Biochemist: The binder covers a patch of strands and loops, rich in arginine, on an RNA 2',3'-cyclic phosphodiesterase from Alphaproteobacteria.

The target's sequence is: MIRLFTALEIPDEAAEKLARLQQGLEGARWIERGDLHITLRFIGDVAENIASDIDAALAEIPVAPFEVELEGVGEFGGARPNALWAGVRMSEPLRVLQGRHESAMRRVGLKPETRKFHPHVTVARLGRAAPEDVGRYIAANNLFAAPRFTVGRFTLFSARGGTGGGPYVAERRYPEDEWPENLRDGDG

The starting design, a helical minibinder, is: NELEALKEMLRAAKARNSALVDRYYEAEDSGSGNPEEKERIWEALEQVGEIIIDLEYLIKMAEEEEQ

Co-folded model of the target and the binder:
Amino acid sequence: MIRLFTALEIPDEAAEKLARLQQGLEGARWIERGDLHITLRFIGDVAENIASDIDAALAEIPVAPFEVELEGVGEFGGARPNALWAGVRMSEPLRVLQGRHESAMRRVGLKPETRKFHPHVTVARLGRAAPEDVGRYIAANNLFAAPRFTVGRFTLFSARGGTGGGPYVAERRYPEDEWPENLRDGDG
Amino acid sequence: NELEALKEMLRAAKARNSALVDRYYEAEDSGSGNPEEKERIWEALEQVGEIIIDLEYLIKMAEEEEQ
Repeated sequence: MIRLFTALEIPDEAAEKLARLQQGLEGARWIERGDLHITLRFIGDVAENIASDIDAALAEIPVAPFEVELEGVGEFGGARPNALWAGVRMSEPLRVLQGRHESAMRRVGLKPETRKFHPHVTVARLGRAAPEDVGRYIAANNLFAAPRFTVGRFTLFSARGGTGGGPYVAERRYPEDEWPENLRDGDG
Repeated sequence: NELEALKEMLRAAKARNSALVDRYYEAEDSGSGNPEEKERIWEALEQVGEIIIDLEYLIKMAEEEEQ
């Protein structure tokens, strides 16, 4: 079994702006810079043969460059906050790309996602931060913005603990011309 | 009705969020939780957080349509 999701990677300039946001909240567990991302489709645990089918389906998704804009901050969890995030402005190209990911996963036979797509970058895990402090933090930082950046690829990540220096491993980028050997569709 | 069903789903999602937070910190405080289990709990927390936002929006829209 391999635990998968697809995402957009955060380029260095935007990651620098996000790093400035990662302060000033007691009890926050700030996400490591290398783990910052914009999730397109959570996949979860799959068998390796299903992972090969997923790779093939993702490779068929057309990718044209588009701009991404980070704006604002928010939280998940409400009265028990669990995460702090930077917002991602919805755009037609982003909506279409995420929809193509959803369609591709359905064609592979994965359970349909029924949640509305809410693009964001998680910047902290919470749980010990007081809800009042989280509320004040958000009010103080709600005008957060970073320069727009162009994306021209998306990435298939795995949650392989202790592998490659982090909890998330970039298994393949699309477009890209090579699949990692441990996820290759086999020699047949 | 639809609005009441959405409100019940929201209450359930908030309860699940609290239960997951409790479960995470019980494992962390005991020192016995493994990193993979903790990571799965955080993945579930993020998903339930998105569900809460979606339900709050749908409830807002449904209340406006009933006016």

Structural biologist: Every structure and binding outcome here is computed rather than measured.

Biochemist: The first step is Y25N, in the binder's first helix, where the tyrosine rests against the target's G127 and R128. Does it lose or gain affinity relative to the start?

Structural biologist: It is predicted to gain a great deal, and becomes the running best. Asparagine keeps those contacts and hydrogen-bonds to the G127 backbone, while binder S18 gains a hydrogen bond to target R80. A small amide probably suits this exposed backbone better than a bulky ring.

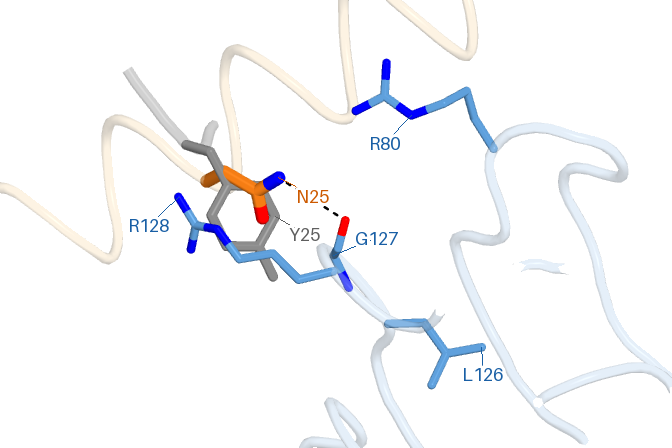
Y25N beside target R80, G127 and R128, with the old side chain gray, the new one orange and target residues blue. Throughout, dashed lines are the polar contacts of just the one model drawn; a bond that most other predictions lack is treated as absent in the text.

Biochemist: Next is Q47L+E50D, in the second helix. Q47 touches target R115, while E50 forms a salt bridge with it and contacts F76 and H118. What outcome is expected?

Structural biologist: Likely much impaired relative to the running best. Both new residues touch R115 and the salt bridge survives, but D50 misses F76 and H118. Its shorter reach may matter, though the leucine could share the blame.

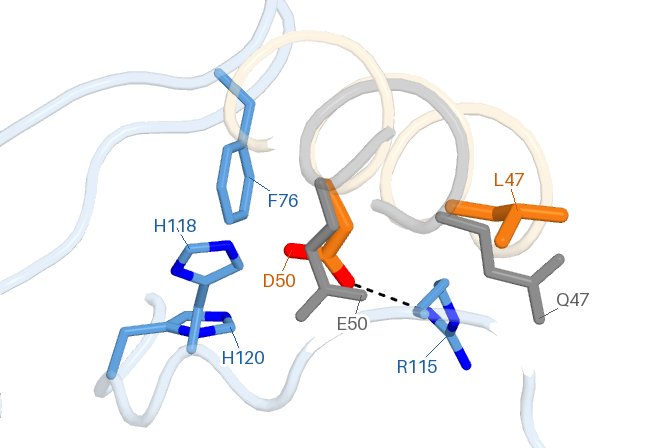
Q47L+E50D near target F76, R115 and H118.

Biochemist: What does E50Q, at that same glutamate, do to the strength of the complex?

Structural biologist: Nothing notable in the prediction, so E50 stays. Glutamine gives up the R115 salt bridge but still lies against target F76 and H118. That suggests reach matters more than charge here.

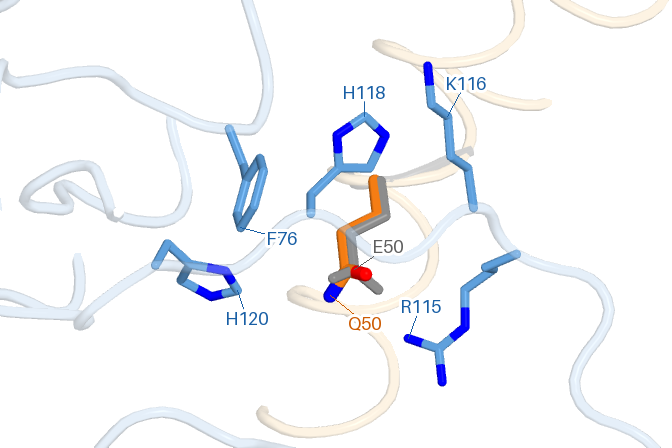
E50Q with target F76, R115 and H118.

Biochemist: Binder D54 hydrogen-bonds to target H118 and the backbone of K116. Would D54R strengthen the grip?

Structural biologist: No, the modelled grip weakens. Both bonds go, binder E50 loses touch with H118, and the arginine puts a positive charge near K116, which probably repels it.

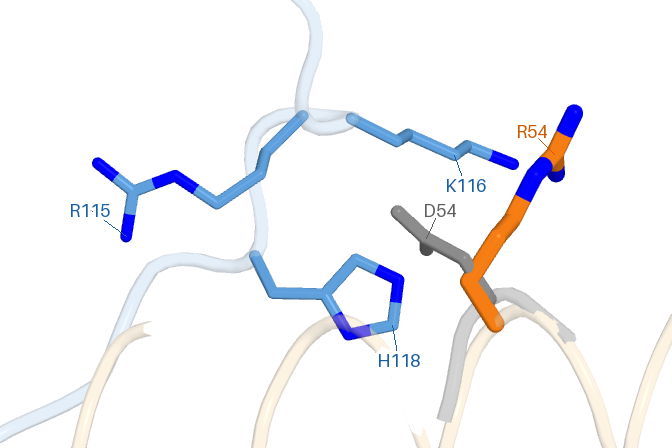
D54R near target K116 and H118.

Biochemist: Now N25Y+R40Y. N25 bonds to the target's G127 backbone, and R40 pairs with target D45 while sitting close to the like-charged R3. Is affinity lost or gained?

Structural biologist: A large loss is predicted. The G127 hydrogen bond and D45 salt bridge disappear, as does binder S18's bond to R80, and Y40 only grazes R3. Undoing the first step plausibly explains much of this, leaving the cost of R40Y uncertain.

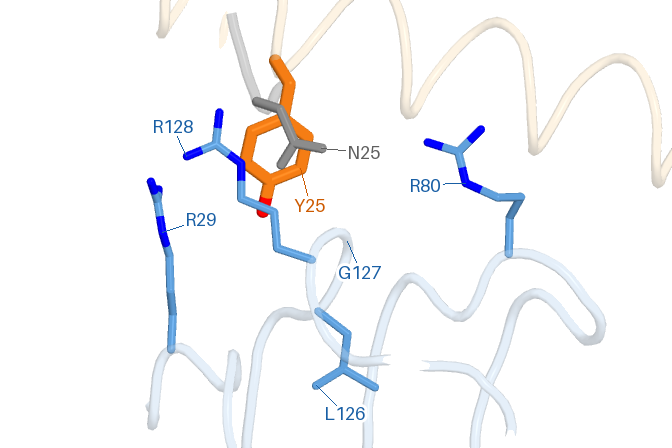
N25Y beside target R80, G127 and R128.

Biochemist: D22, in the first helix, forms a salt bridge with target R80. Give me the expected outcome of D22Q.

Structural biologist: Likely severely impaired. The variant has no reliable placement on the target, so I can't describe its contacts. A neutral amide cannot form that salt bridge, which I infer helps anchor the helix.

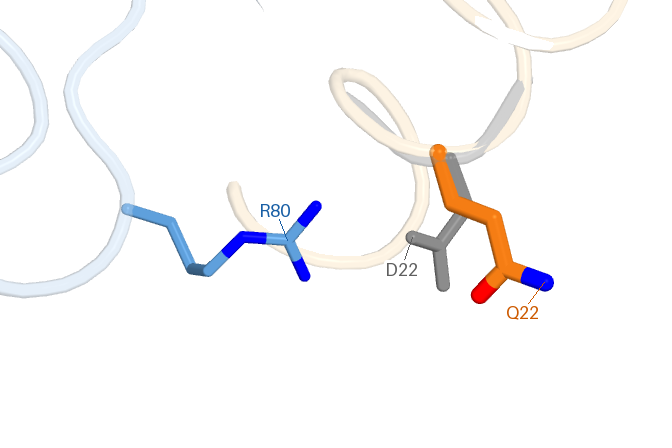
D22Q beside target R80, with the variant laid onto the earlier design's pose.

Biochemist: Take N17Y+E39D. N17 hydrogen-bonds to target N82 and the backbones of G77 and R80. E39 pairs with target R125 and hydrogen-bonds to Y168. What happens to the complex?

Structural biologist: It is predicted to weaken sharply, with no trustworthy binding arrangement. Tyrosine may be too large for the asparagine's niche, and aspartate may be too short for the glutamate's bonds, but I can't separate the two.

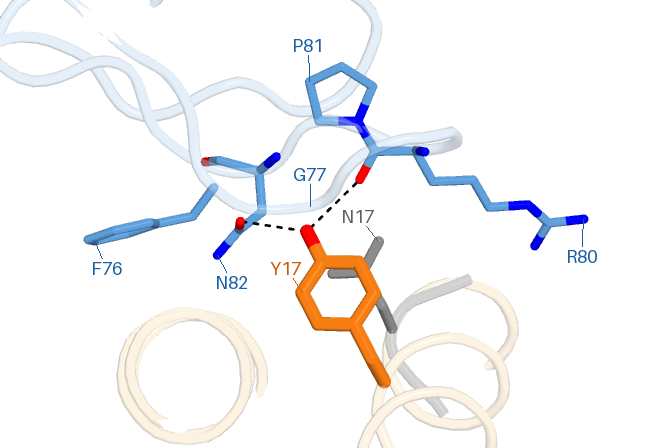
N17Y near target G77, R80 and N82.

Biochemist: Binder D29 forms a salt bridge with target R128, and E36 just brushes target G162. Would D29E+E36S tighten the hold?

Structural biologist: No, the computed hold is far weaker, and the binder's position becomes uncertain. The old contacts don't readily explain it, since position 29 keeps its charge and E36 contributes so little contact.

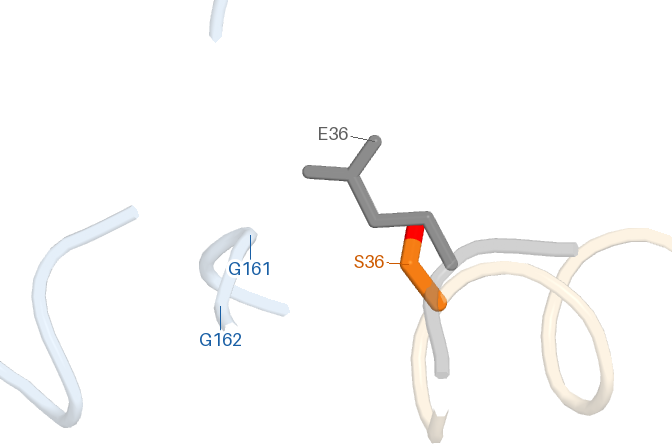
E36S near target G161 and G162, with the variant laid onto the earlier design's pose.

Biochemist: Q47 and I51 both lean on target R115. Does Q47D+I51W lose or gain affinity?

Structural biologist: It loses affinity in the prediction. Both replacements touch R115, and D47 adds a salt bridge, yet binder E50 loses contact with target H118. The bulky tryptophan may disturb the local fit, although either mutation could be responsible.

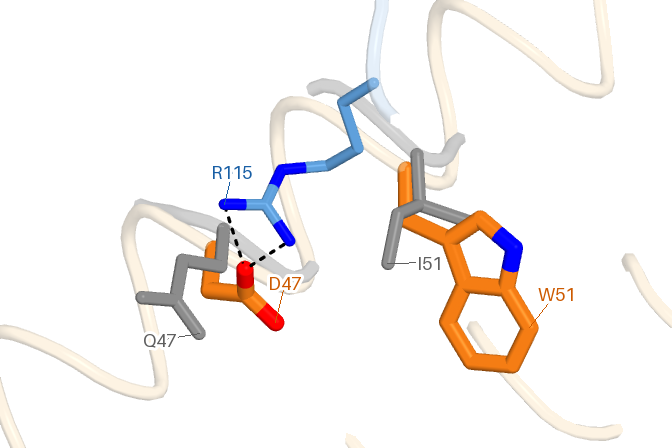
Q47D+I51W around target R115.

Biochemist: Binder L45 sits against target N82 and hydrogen-bonds to it through its own backbone. What do you expect from L45F?

Structural biologist: Binding is likely much impaired, and no dependable pose emerges. A backbone bond needs a close approach, so perhaps the rigid ring has too little room.

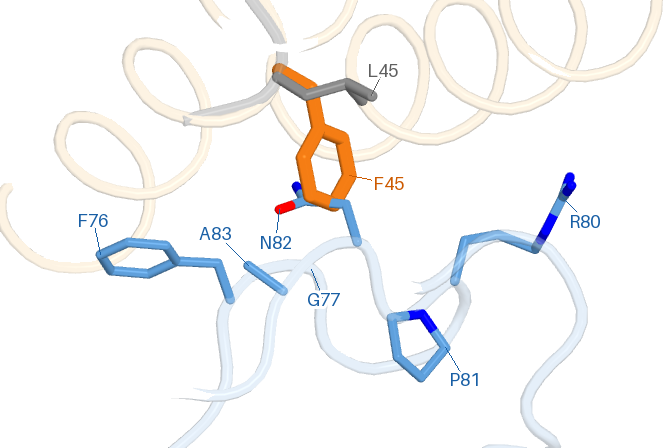
L45F near target F76, R80 and N82, with the variant laid onto the earlier design's pose.

Biochemist: P35, at the start of the second helix, contacts target T163. What does P35Q do to the complex?

Structural biologist: Its predicted strength hardly changes, so the proline stays. Glutamine skims target P167, and binder E39 loses its bond to Y168. This edge of the interface seems fairly tolerant.

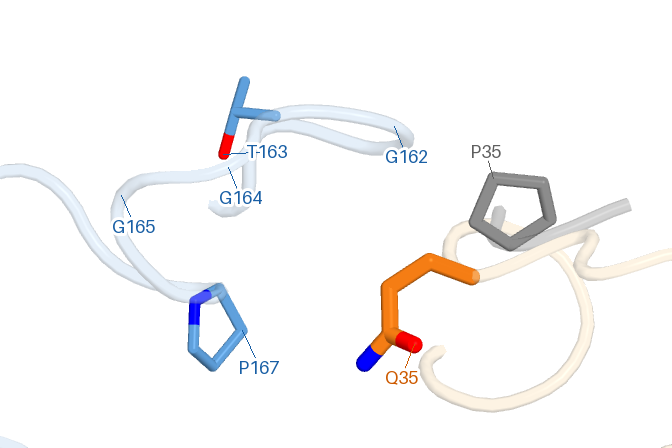
P35Q by the target loop carrying T163 and P167.

Biochemist: Consider E50M+I51D. E50 touches target F76 and H118 and pairs with R115, which I51 also touches. Would this strengthen the grip?

Structural biologist: Yes, it strengthens predicted binding, and becomes the running best. M50 lies against F76, R115 and H118, D51 takes over the salt bridge, and binder Q47 gains a backbone hydrogen bond to R115. The pair seems to divide the work, with a flexible nonpolar chain for the rings and an acid for the arginine. Neither mutation can be credited alone.

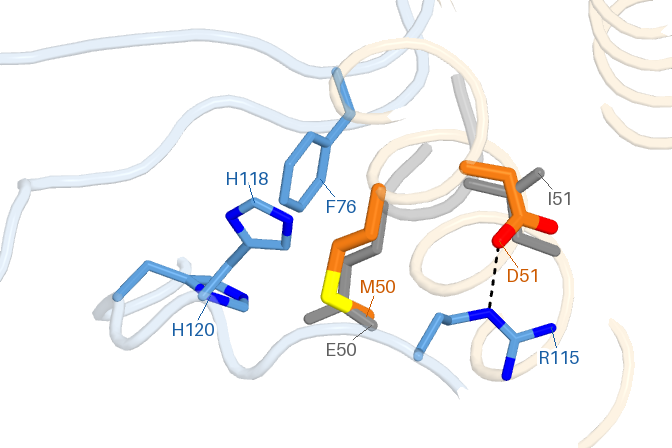
E50M+I51D with target F76, R115 and H118.

Biochemist: Next, E39D+G49R. E39 engages target R3, R125 and Y168, while G49 makes only faint contact with F76 and N82. Is that a loss or a gain?

Structural biologist: A large predicted loss. D39 keeps the R125 salt bridge but trades R3 and Y168 for backbone bonds to G164 and G165. R49 contacts F76 and bonds to N82, while binder L45 loses its bond to N82 and E46 its bond to target T122. The new contacts may come at the expense of better ones, though I can't say which mutation matters more.

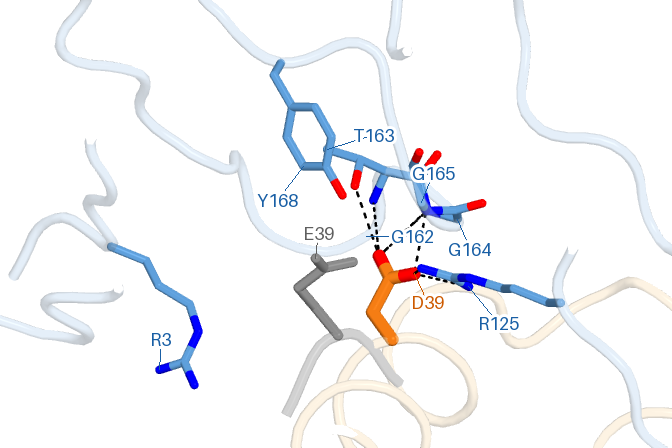
E39D among target R3, R125, G164, G165 and Y168.

Biochemist: E43 rests on target F42, and D51 pairs with R115. What is the expected outcome of E43Y+D51Y?

Structural biologist: Likely impaired. Y43 still meets F42, but Y51 hardly reaches R115, the salt bridge is gone, and binder M50 loses that arginine too. Removing two acids opposite such a basic surface is a plausible cause.

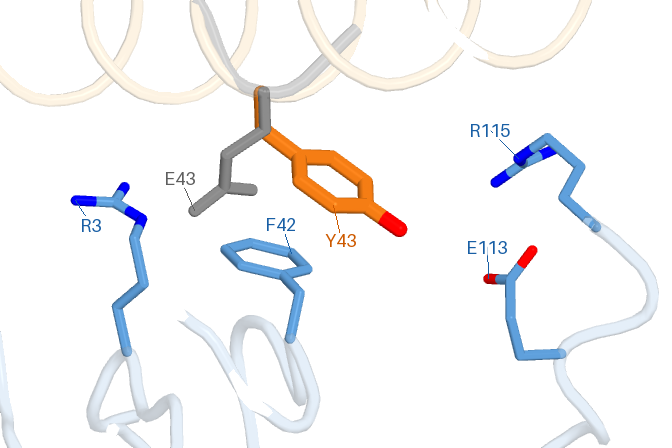
E43Y near target R3, F42 and R115.

Biochemist: Now N17D+E36Q. N17 bonds to target G77, R80 and N82, and E36 lightly touches R3. What does the pair do to the complex?

Structural biologist: It weakens it greatly, by prediction. D17 keeps the N82 bond but loses those to the G77 and R80 backbones, and Q36 only brushes target A159 and R160. Aspartate cannot donate hydrogen bonds to backbone carbonyls as asparagine can, which may explain it, though E36Q could contribute.

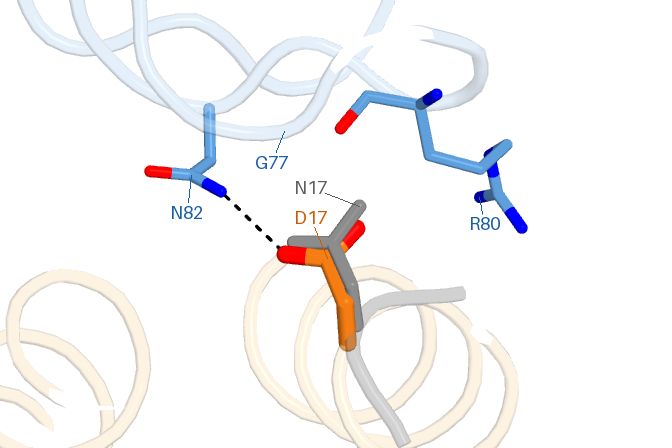
N17D with target G77, R80 and N82.

Biochemist: V21 nestles against target R80 and G127. Q47 touches R115 and bonds to it through the binder's backbone. Would V21L+Q47A strengthen the grip?

Structural biologist: No, predicted binding stays roughly where it was, and neither mutation is kept. L21 touches R80 and now N82 instead of G127, while A47 retains the backbone bond. The glutamine side chain may be dispensable, unless the two effects cancel.

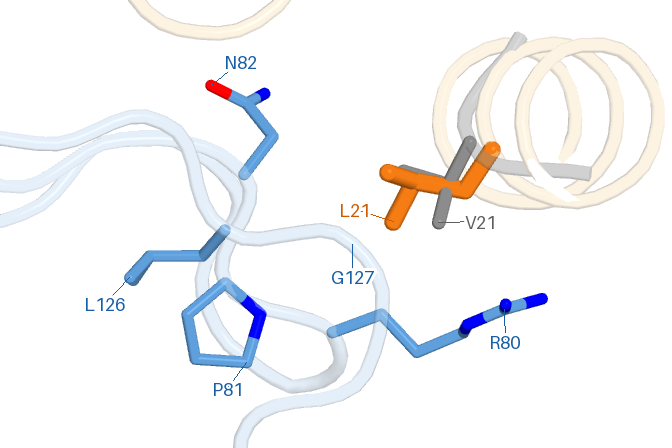
V21L near target R80, N82 and G127.

Biochemist: Which design comes out best overall?

Structural biologist: The one carrying Y25N+E50M+I51D, which is predicted to bind far better than the start, with a confidently modelled interface.

Its sequence is: NELEALKEMLRAAKARNSALVDRYNEAEDSGSGNPEEKERIWEALEQVGMDIIDLEYLIKMAEEEEQ

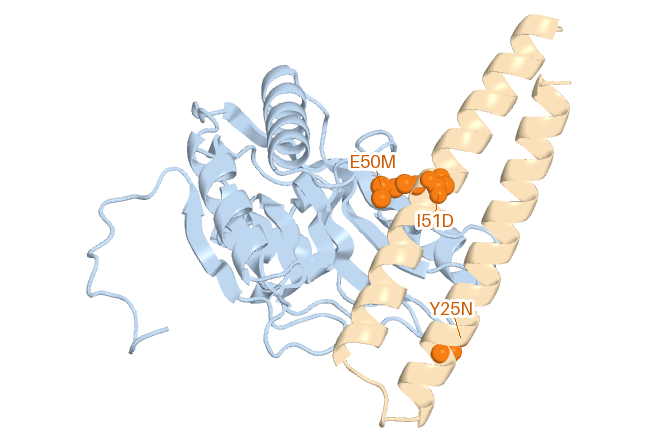
The final complex, with the target pale blue, the binder pale orange and side chains that differ from the start as orange spheres.

Biochemist: So what does this target want from a binder?

Structural biologist: The predictions favor acids facing its basic residues: binder D22 at target R80, D51 at R115 and D54 by K116 and H118. The best design also pairs binder E28, D29 and E39 with target R29, R128 and R125, although those pairings are not tested singly.

They favor small amides against the target's loop backbone, with binder N17 at G77 and R80, and N25 at G127. Position 50 seems to need a long side chain, not necessarily charged, that reaches target F76 and H118. Binder L45 and W42 lie against target N82, and E46 bonds to T122.

The predictions argue against aromatic rings at binder positions 25 and 45, glutamine at 22 and arginine at 54. With less certainty, because the mutations come in pairs, they also disfavor rings at 17 and 51 and aspartate at 17, 39 and 50. Keeping a charge or adding a salt bridge is not enough, as the side chain apparently also has to fit its site.